# Designing an antibody Fv against a Turicibacter PTS sugar transporter

This site asks a binder to handle several kinds of chemistry at once. A loop exposes greasy and polar side chains, positive charges project from a neighboring strand and helix, and any polar group that gets buried needs a partner to replace water. The target is a PTS sugar transporter from Turicibacter, possibly just one domain of it. All structures and binding effects here come from computer prediction, not laboratory tests.

Target sequence: MRMYQIKFHSIEDVKAFVNIANHYGYEIQLQRDAYQVDAKSILGVLSLGIGVPMTVLAYTLNASALKRELTSYLI

Starting Fv: VH: EVQLLESGGGLVQPGGSLRLSCAASGFTFRHSESSWVRQAPGKGLELVSDIRSKDDDLATYYSDSVKDRFTISRDDSKNTLYLQMNSLRAEDTAVYYCTVTTTDDKVYWGQGTLVTVSS VL: DIQLTQSPSSLSASVGDRVTITCRASQSSPYKFNNSNHWYQQKPGKAPKLLIYRTSNLASGVPSRFSGSGSGTDFTLTISSLQPEDFATYYCQHFLQLPFTFGGGTKVEIK

H: and L: mark the binder's heavy and light chains, and unprefixed residues belong to the target. Numbering is sequential along each chain. Each candidate makes one swap in the running best, which is initially the starting Fv.

## CDR-H3 and CDR-L1

The first candidate is H:T101V, in CDR-H3, where threonine rests against L61 and has a backbone hydrogen bond with N62. For this variant, we'd expect binding on par with the running best's, and the threonine stays. Valine keeps both interactions and also leans on N62. The side chains are similar in shape, so the hydroxyl probably matters little.

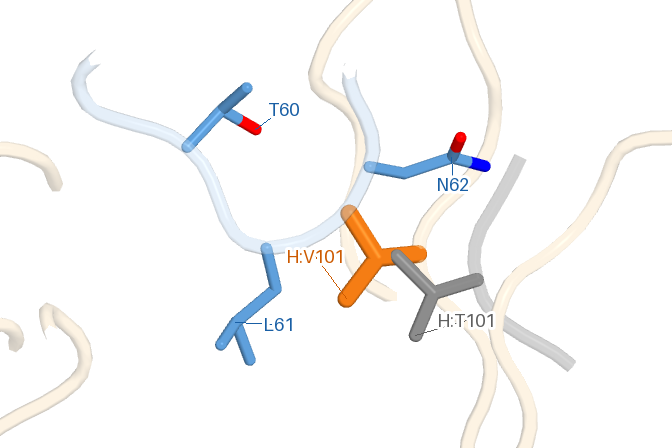
H:T101V beside T60, L61 and N62, with the old side chain gray, the new one orange and the target's residues blue. Throughout, dashed lines are the polar contacts of just the one model drawn; only those that persist from model to model count as bonds in the text.

L:P30K replaces a CDR-L1 proline that has no steady contact with the target. Carrying it, the binder is predicted to bind far better, and this becomes the running best. The lysine has no steady contact either. Over on the heavy chain, however, H:D56 and H:D57 gain salt bridges to K67, and H:S53 hydrogen-bonds to S64. Removing the rigid proline may let the Fv seat differently, though local contacts don't explain the gain.

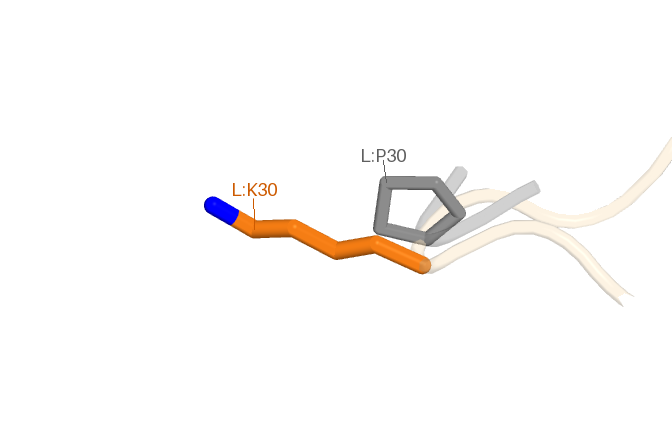
L:P30K, with the old binder laid onto the new pose and no target residue near enough to draw.

## L61 and the basic patch

L:F100W enlarges a CDR-L3 ring that sits against L61. The variant shows reduced binding in the prediction. Tryptophan keeps L61 and reaches R2, but H:S53 loses its bond to S64 and L:N34 leaves Y59. The double ring may be bulky enough to disturb the fit elsewhere.

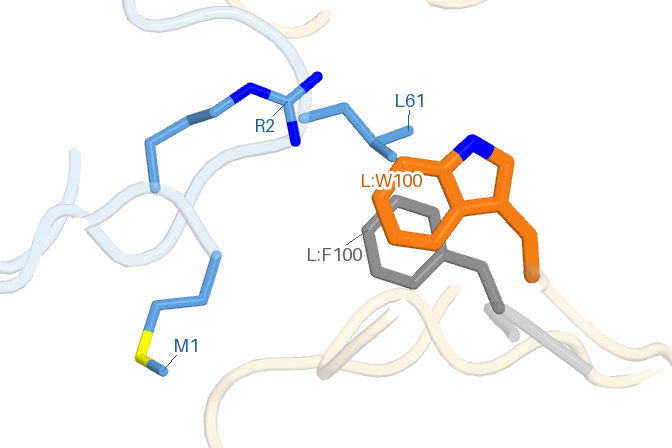
L:F100W near M1, R2 and L61.

H:D56L changes a CDR-H2 aspartate that hydrogen-bonds to Y4 and forms a salt bridge with K67. Grafting it onto the running best is predicted to loosen the grip greatly. No reliable bound arrangement emerges, so new contacts can't be assigned. Leucine offers neither a charge nor a hydrogen-bond acceptor, both of which this spot probably needs.

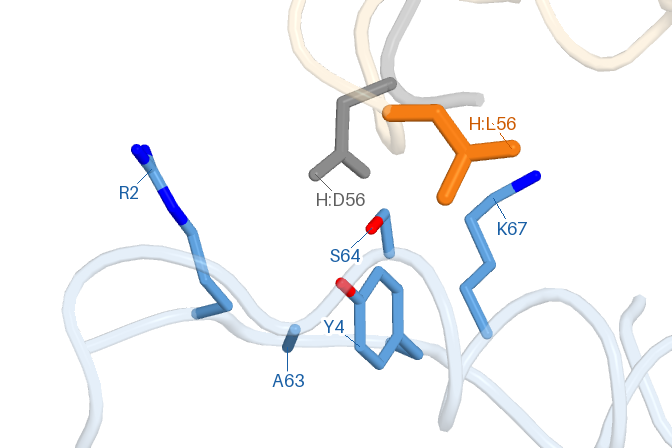
H:D56L with R2, Y4, A63, S64 and K67.

L:F100Y adds a hydroxyl to the phenylalanine against L61. We'd expect stronger binding than the running best's, and the swap is carried forward. Tyrosine keeps the same contact and gains no evident partner. It plausibly preserves the fit of a single ring, but the contacts don't reveal what the hydroxyl adds.

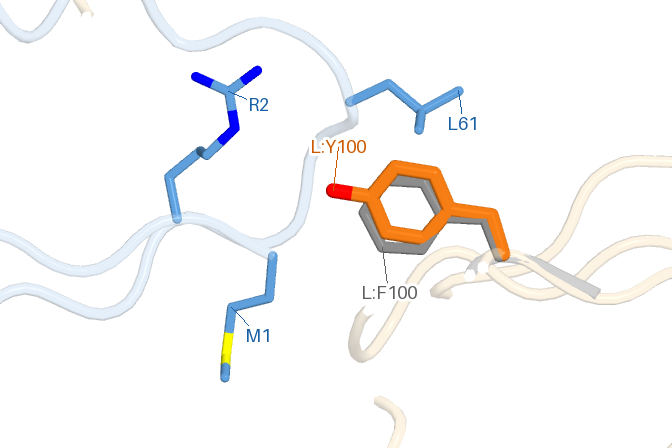
L:F100Y near M1, R2 and L61.

## CDR-L3 along M1, Y59 and L61

L:L96S shrinks a leucine that nestles against M1 and Y59 and shares a backbone hydrogen bond with M1. With serine, the binder is modelled to bind far worse than the running best. The new residue only grazes M1, and both the backbone bond and its Y59 contact are gone. Serine is probably too small and polar to fill this space.

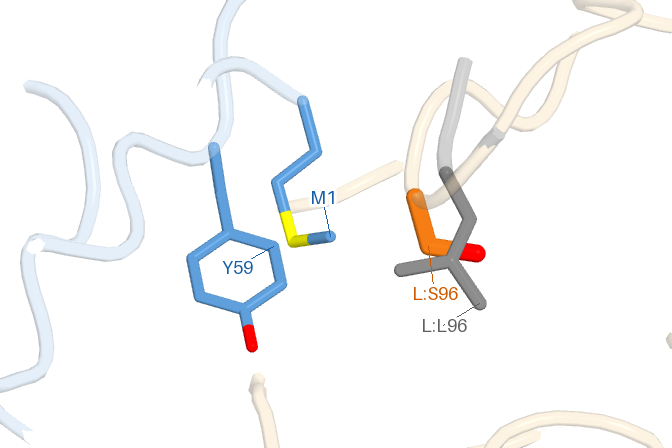
L:L96S beside M1 and Y59.

L:L96F puts an aromatic ring in place of the same leucine, between M1 and Y59. This variant shows sharply reduced predicted binding. Phenylalanine keeps the contact and backbone bond with M1 but loses Y59. Since serine also loses Y59, the position seems to need leucine's particular size and shape as well as its hydrophobicity.

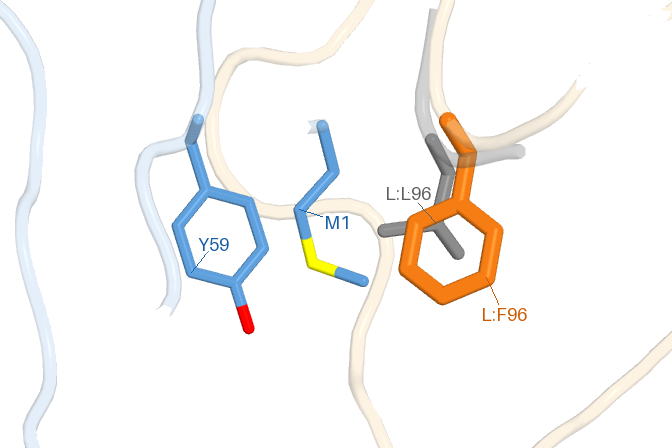
L:L96F beside M1 and Y59.

L:Y100K exchanges the tyrosine on L61 for a flexible, positive side chain. In the model, this loosens the grip considerably. Lysine still touches L61, but the salt bridges from H:E33 to R2 and from H:D56 to K67 disappear. A positive charge so near R2 is probably unwelcome, and a thin chain may support L61 less well than a ring.

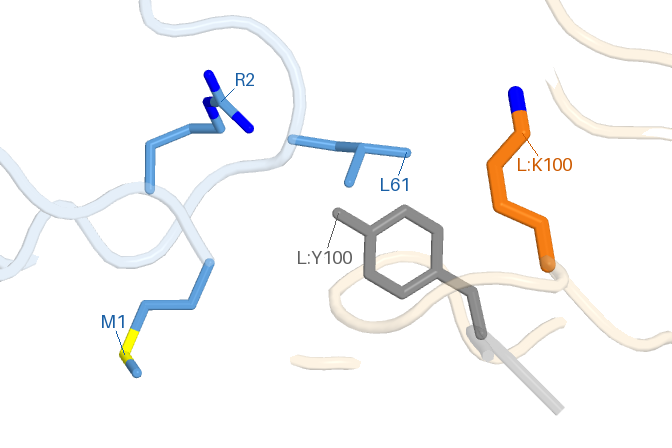
L:Y100K near M1, R2 and L61.

L:F95I alters a phenylalanine that lies against T60 and L61 and bonds to M1, backbone to backbone. For this candidate, we'd expect weaker binding than the running best's. Isoleucine retains the backbone bond and L61 but gives up T60. The shorter, branched side chain likely covers less of the target loop.

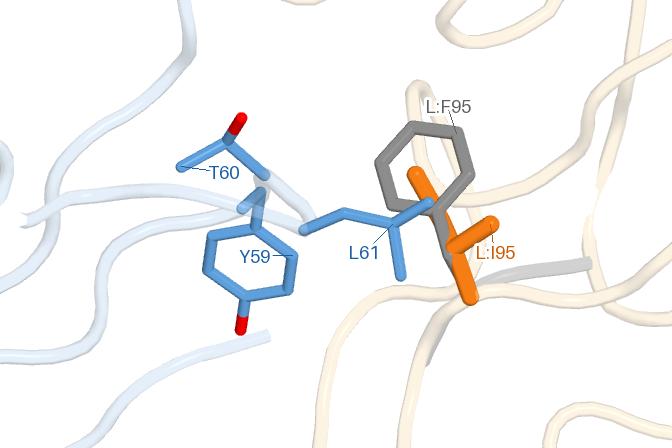
L:F95I beside Y59, T60 and L61.

## CDR-H3 along N62 and A65

H:T102D introduces a negative charge where threonine only brushes N62. Carrying it, the binder is predicted to bind better, and it takes over as the running best. Aspartate also just brushes N62, but H:D105 gains a hydrogen bond to the L61 backbone and H:D55 gains one to S64. The benefit may be indirect, through loop shape or general attraction to the nearby basic residues.

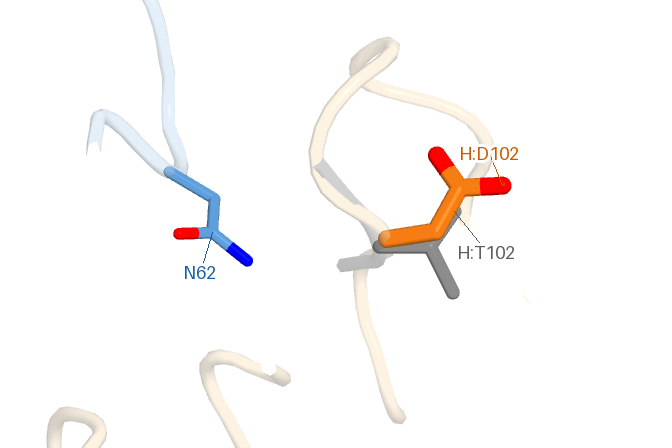
H:T102D beside N62.

H:T101V is tried again in this new background, where threonine still touches L61 and has its backbone bond with N62. The variant shows essentially unchanged predicted binding and is not kept. Valine reproduces both interactions, again suggesting that shape and backbone matter more than the hydroxyl.

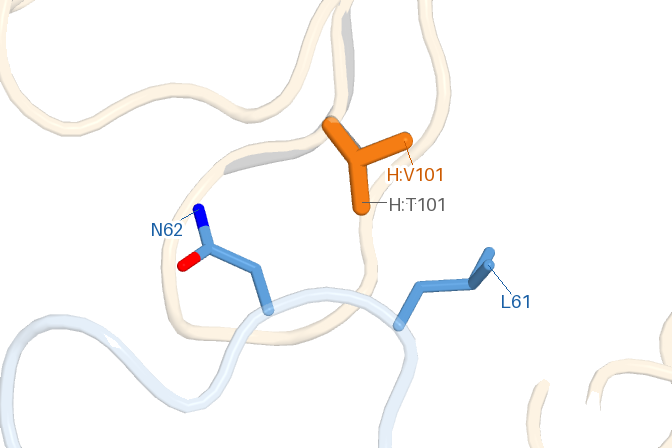
H:T101V beside L61 and N62.

H:T103D places an aspartate one position beyond H:D102, replacing a threonine that rests on A65. Grafting it onto the running best greatly loosens the predicted grip. The pose shifts, the aspartate leaves A65 and merely skims N62, and H:H31 loses its hold on R68. A carboxylate is probably a poor partner for alanine's methyl group, and it may also repel the adjacent H:D102.

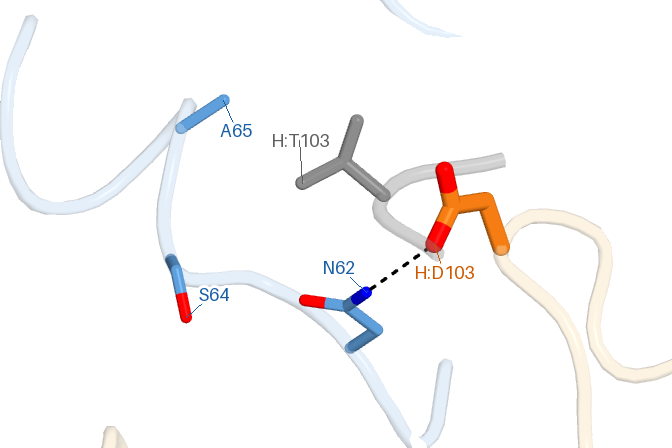
H:T103D with N62, S64 and A65.

## CDR-L1 beside Y59

L:K32P replaces a lysine that makes only glancing contact with Y59. We'd expect this variant to bind much more weakly than the running best. Proline settles against E27 and Y59, yet H:S53 and H:D55 lose their bonds to S64, and H:D56 loses K67. As with position L:30, a proline in this loop may constrain how the whole Fv sits.

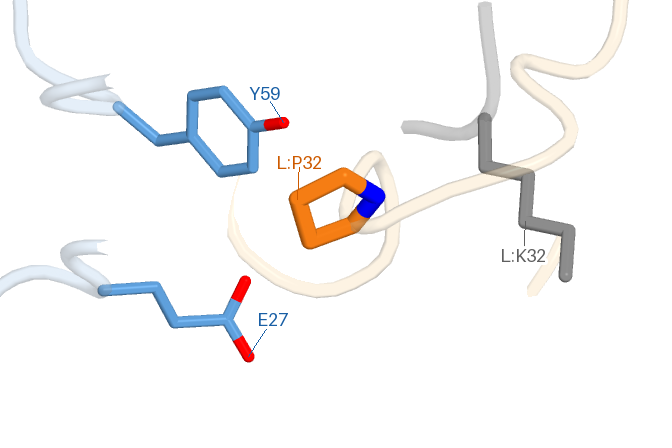
L:K32P near E27 and Y59, with the old binder laid onto the new pose.

## The heavy chain around R2

H:R52D reverses the charge of a CDR-H2 arginine that lies against the equally positive R2. With this swap, the binder is predicted to bind much like the running best, which stays in place. Aspartate forms a salt bridge with R2, but H:E33 loses its own, and H:S53 and H:D55 let go of S64. R2 seems to trade one partner for another with no net gain.

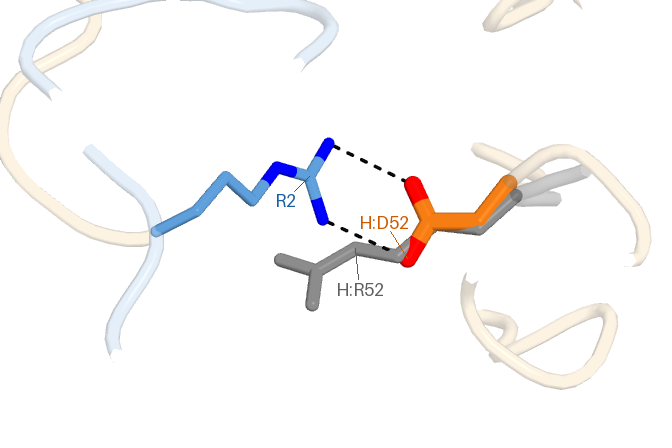
H:R52D beside R2.

H:E33I changes a CDR-H1 glutamate that pairs with R2 and touches N62. The variant shows reduced computed binding. Isoleucine keeps the N62 contact but cannot make the salt bridge. New hydrogen bonds from other heavy-chain residues to L61 and N62 apparently fail to compensate.

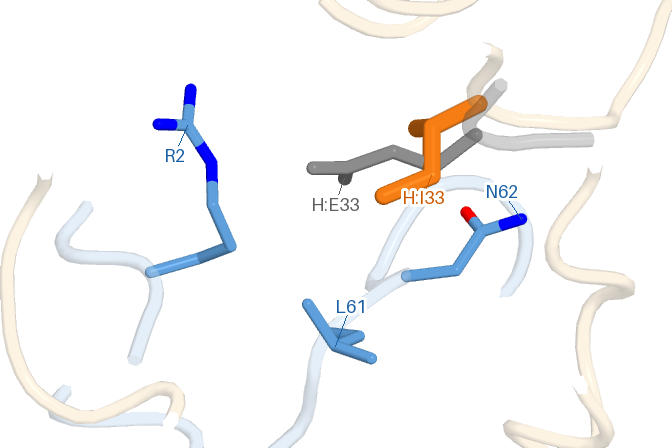
H:E33I with R2, L61 and N62.

H:D56Q puts a neutral amide in place of the aspartate, which now bridges R2 and K67 while hydrogen-bonding to Y4. This is predicted to loosen the grip severely. Glutamine leaves these partners to lie against N62, and H:D57 loses K67 too. Together with the leucine result, this suggests that polarity is not enough and the short, charged side chain matters.

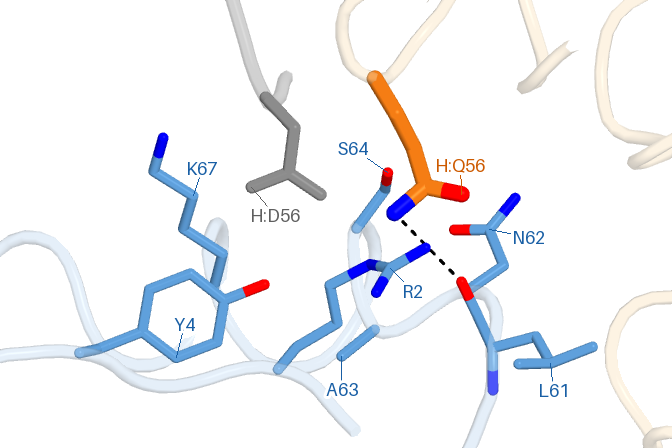
H:D56Q with R2, Y4, N62, S64 and K67 among the surrounding target residues.

## CDR-L3 at T60 and L61

L:F95M substitutes a flexible chain for the ring that covers T60 and L61 and has a backbone bond with M1. We'd expect far weaker binding than the running best's. Like isoleucine, methionine keeps M1 and L61 but loses T60. A broad, flat ring seems necessary to span both loop residues, though the contacts don't explain why methionine costs more than isoleucine.

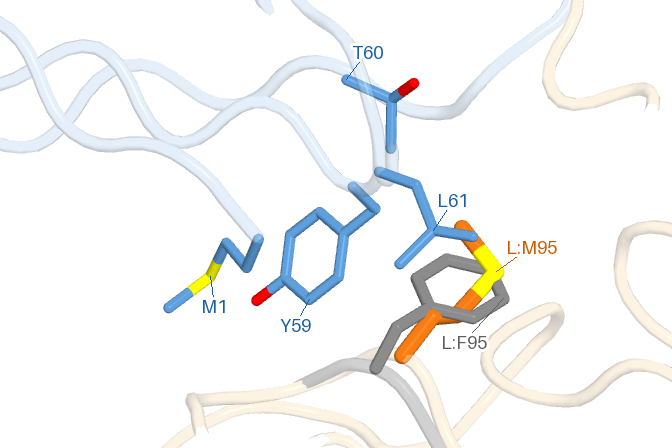
L:F95M with M1, Y59, T60 and L61.

## What this target wants from a binder

The overall best design carries L:P30K, L:F100Y and H:T102D. It is predicted to bind far better than the starting Fv, and its modelled interface is a confident one.

Final Fv: VH: EVQLLESGGGLVQPGGSLRLSCAASGFTFRHSESSWVRQAPGKGLELVSDIRSKDDDLATYYSDSVKDRFTISRDDSKNTLYLQMNSLRAEDTAVYYCTVTDTDDKVYWGQGTLVTVSS VL: DIQLTQSPSSLSASVGDRVTITCRASQSSKYKFNNSNHWYQQKPGKAPKLLIYRTSNLASGVPSRFSGSGSGTDFTLTISSLQPEDFATYYCQHFLQLPYTFGGGTKVEIK

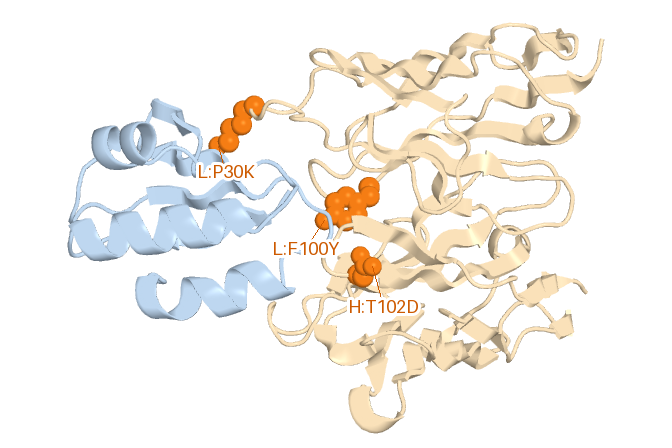
The whole final complex, with the target pale blue, the binder pale orange and side chains that differ from the start as orange spheres.

The predictions favor closely fitted hydrophobic side chains against M1 and the Y59–L61 loop. That means phenylalanine at L:95, leucine at L:96 and a single aromatic ring, preferably tyrosine, at L:100. Being greasy is not enough at these positions.

Facing the basic residues, they favor acids, above all H:D56 for R2, Y4 and K67, along with H:E33 for R2. H:D55 and H:D57 also pair with R68 and K67, though neither is tested by a swap. H:52 accepts arginine or aspartate, and H:101 accepts threonine or valine. At the margins, lysine at L:30 and aspartate at H:102 are preferred despite little or no direct contact.

The predictions argue against neutralizing H:D56 or H:E33, putting lysine or tryptophan at L:100, replacing H:T103 with an acid beside A65, and placing proline at L:30 or L:32. A new local contact is worth little if it costs the heavy chain its hold on S64 and K67.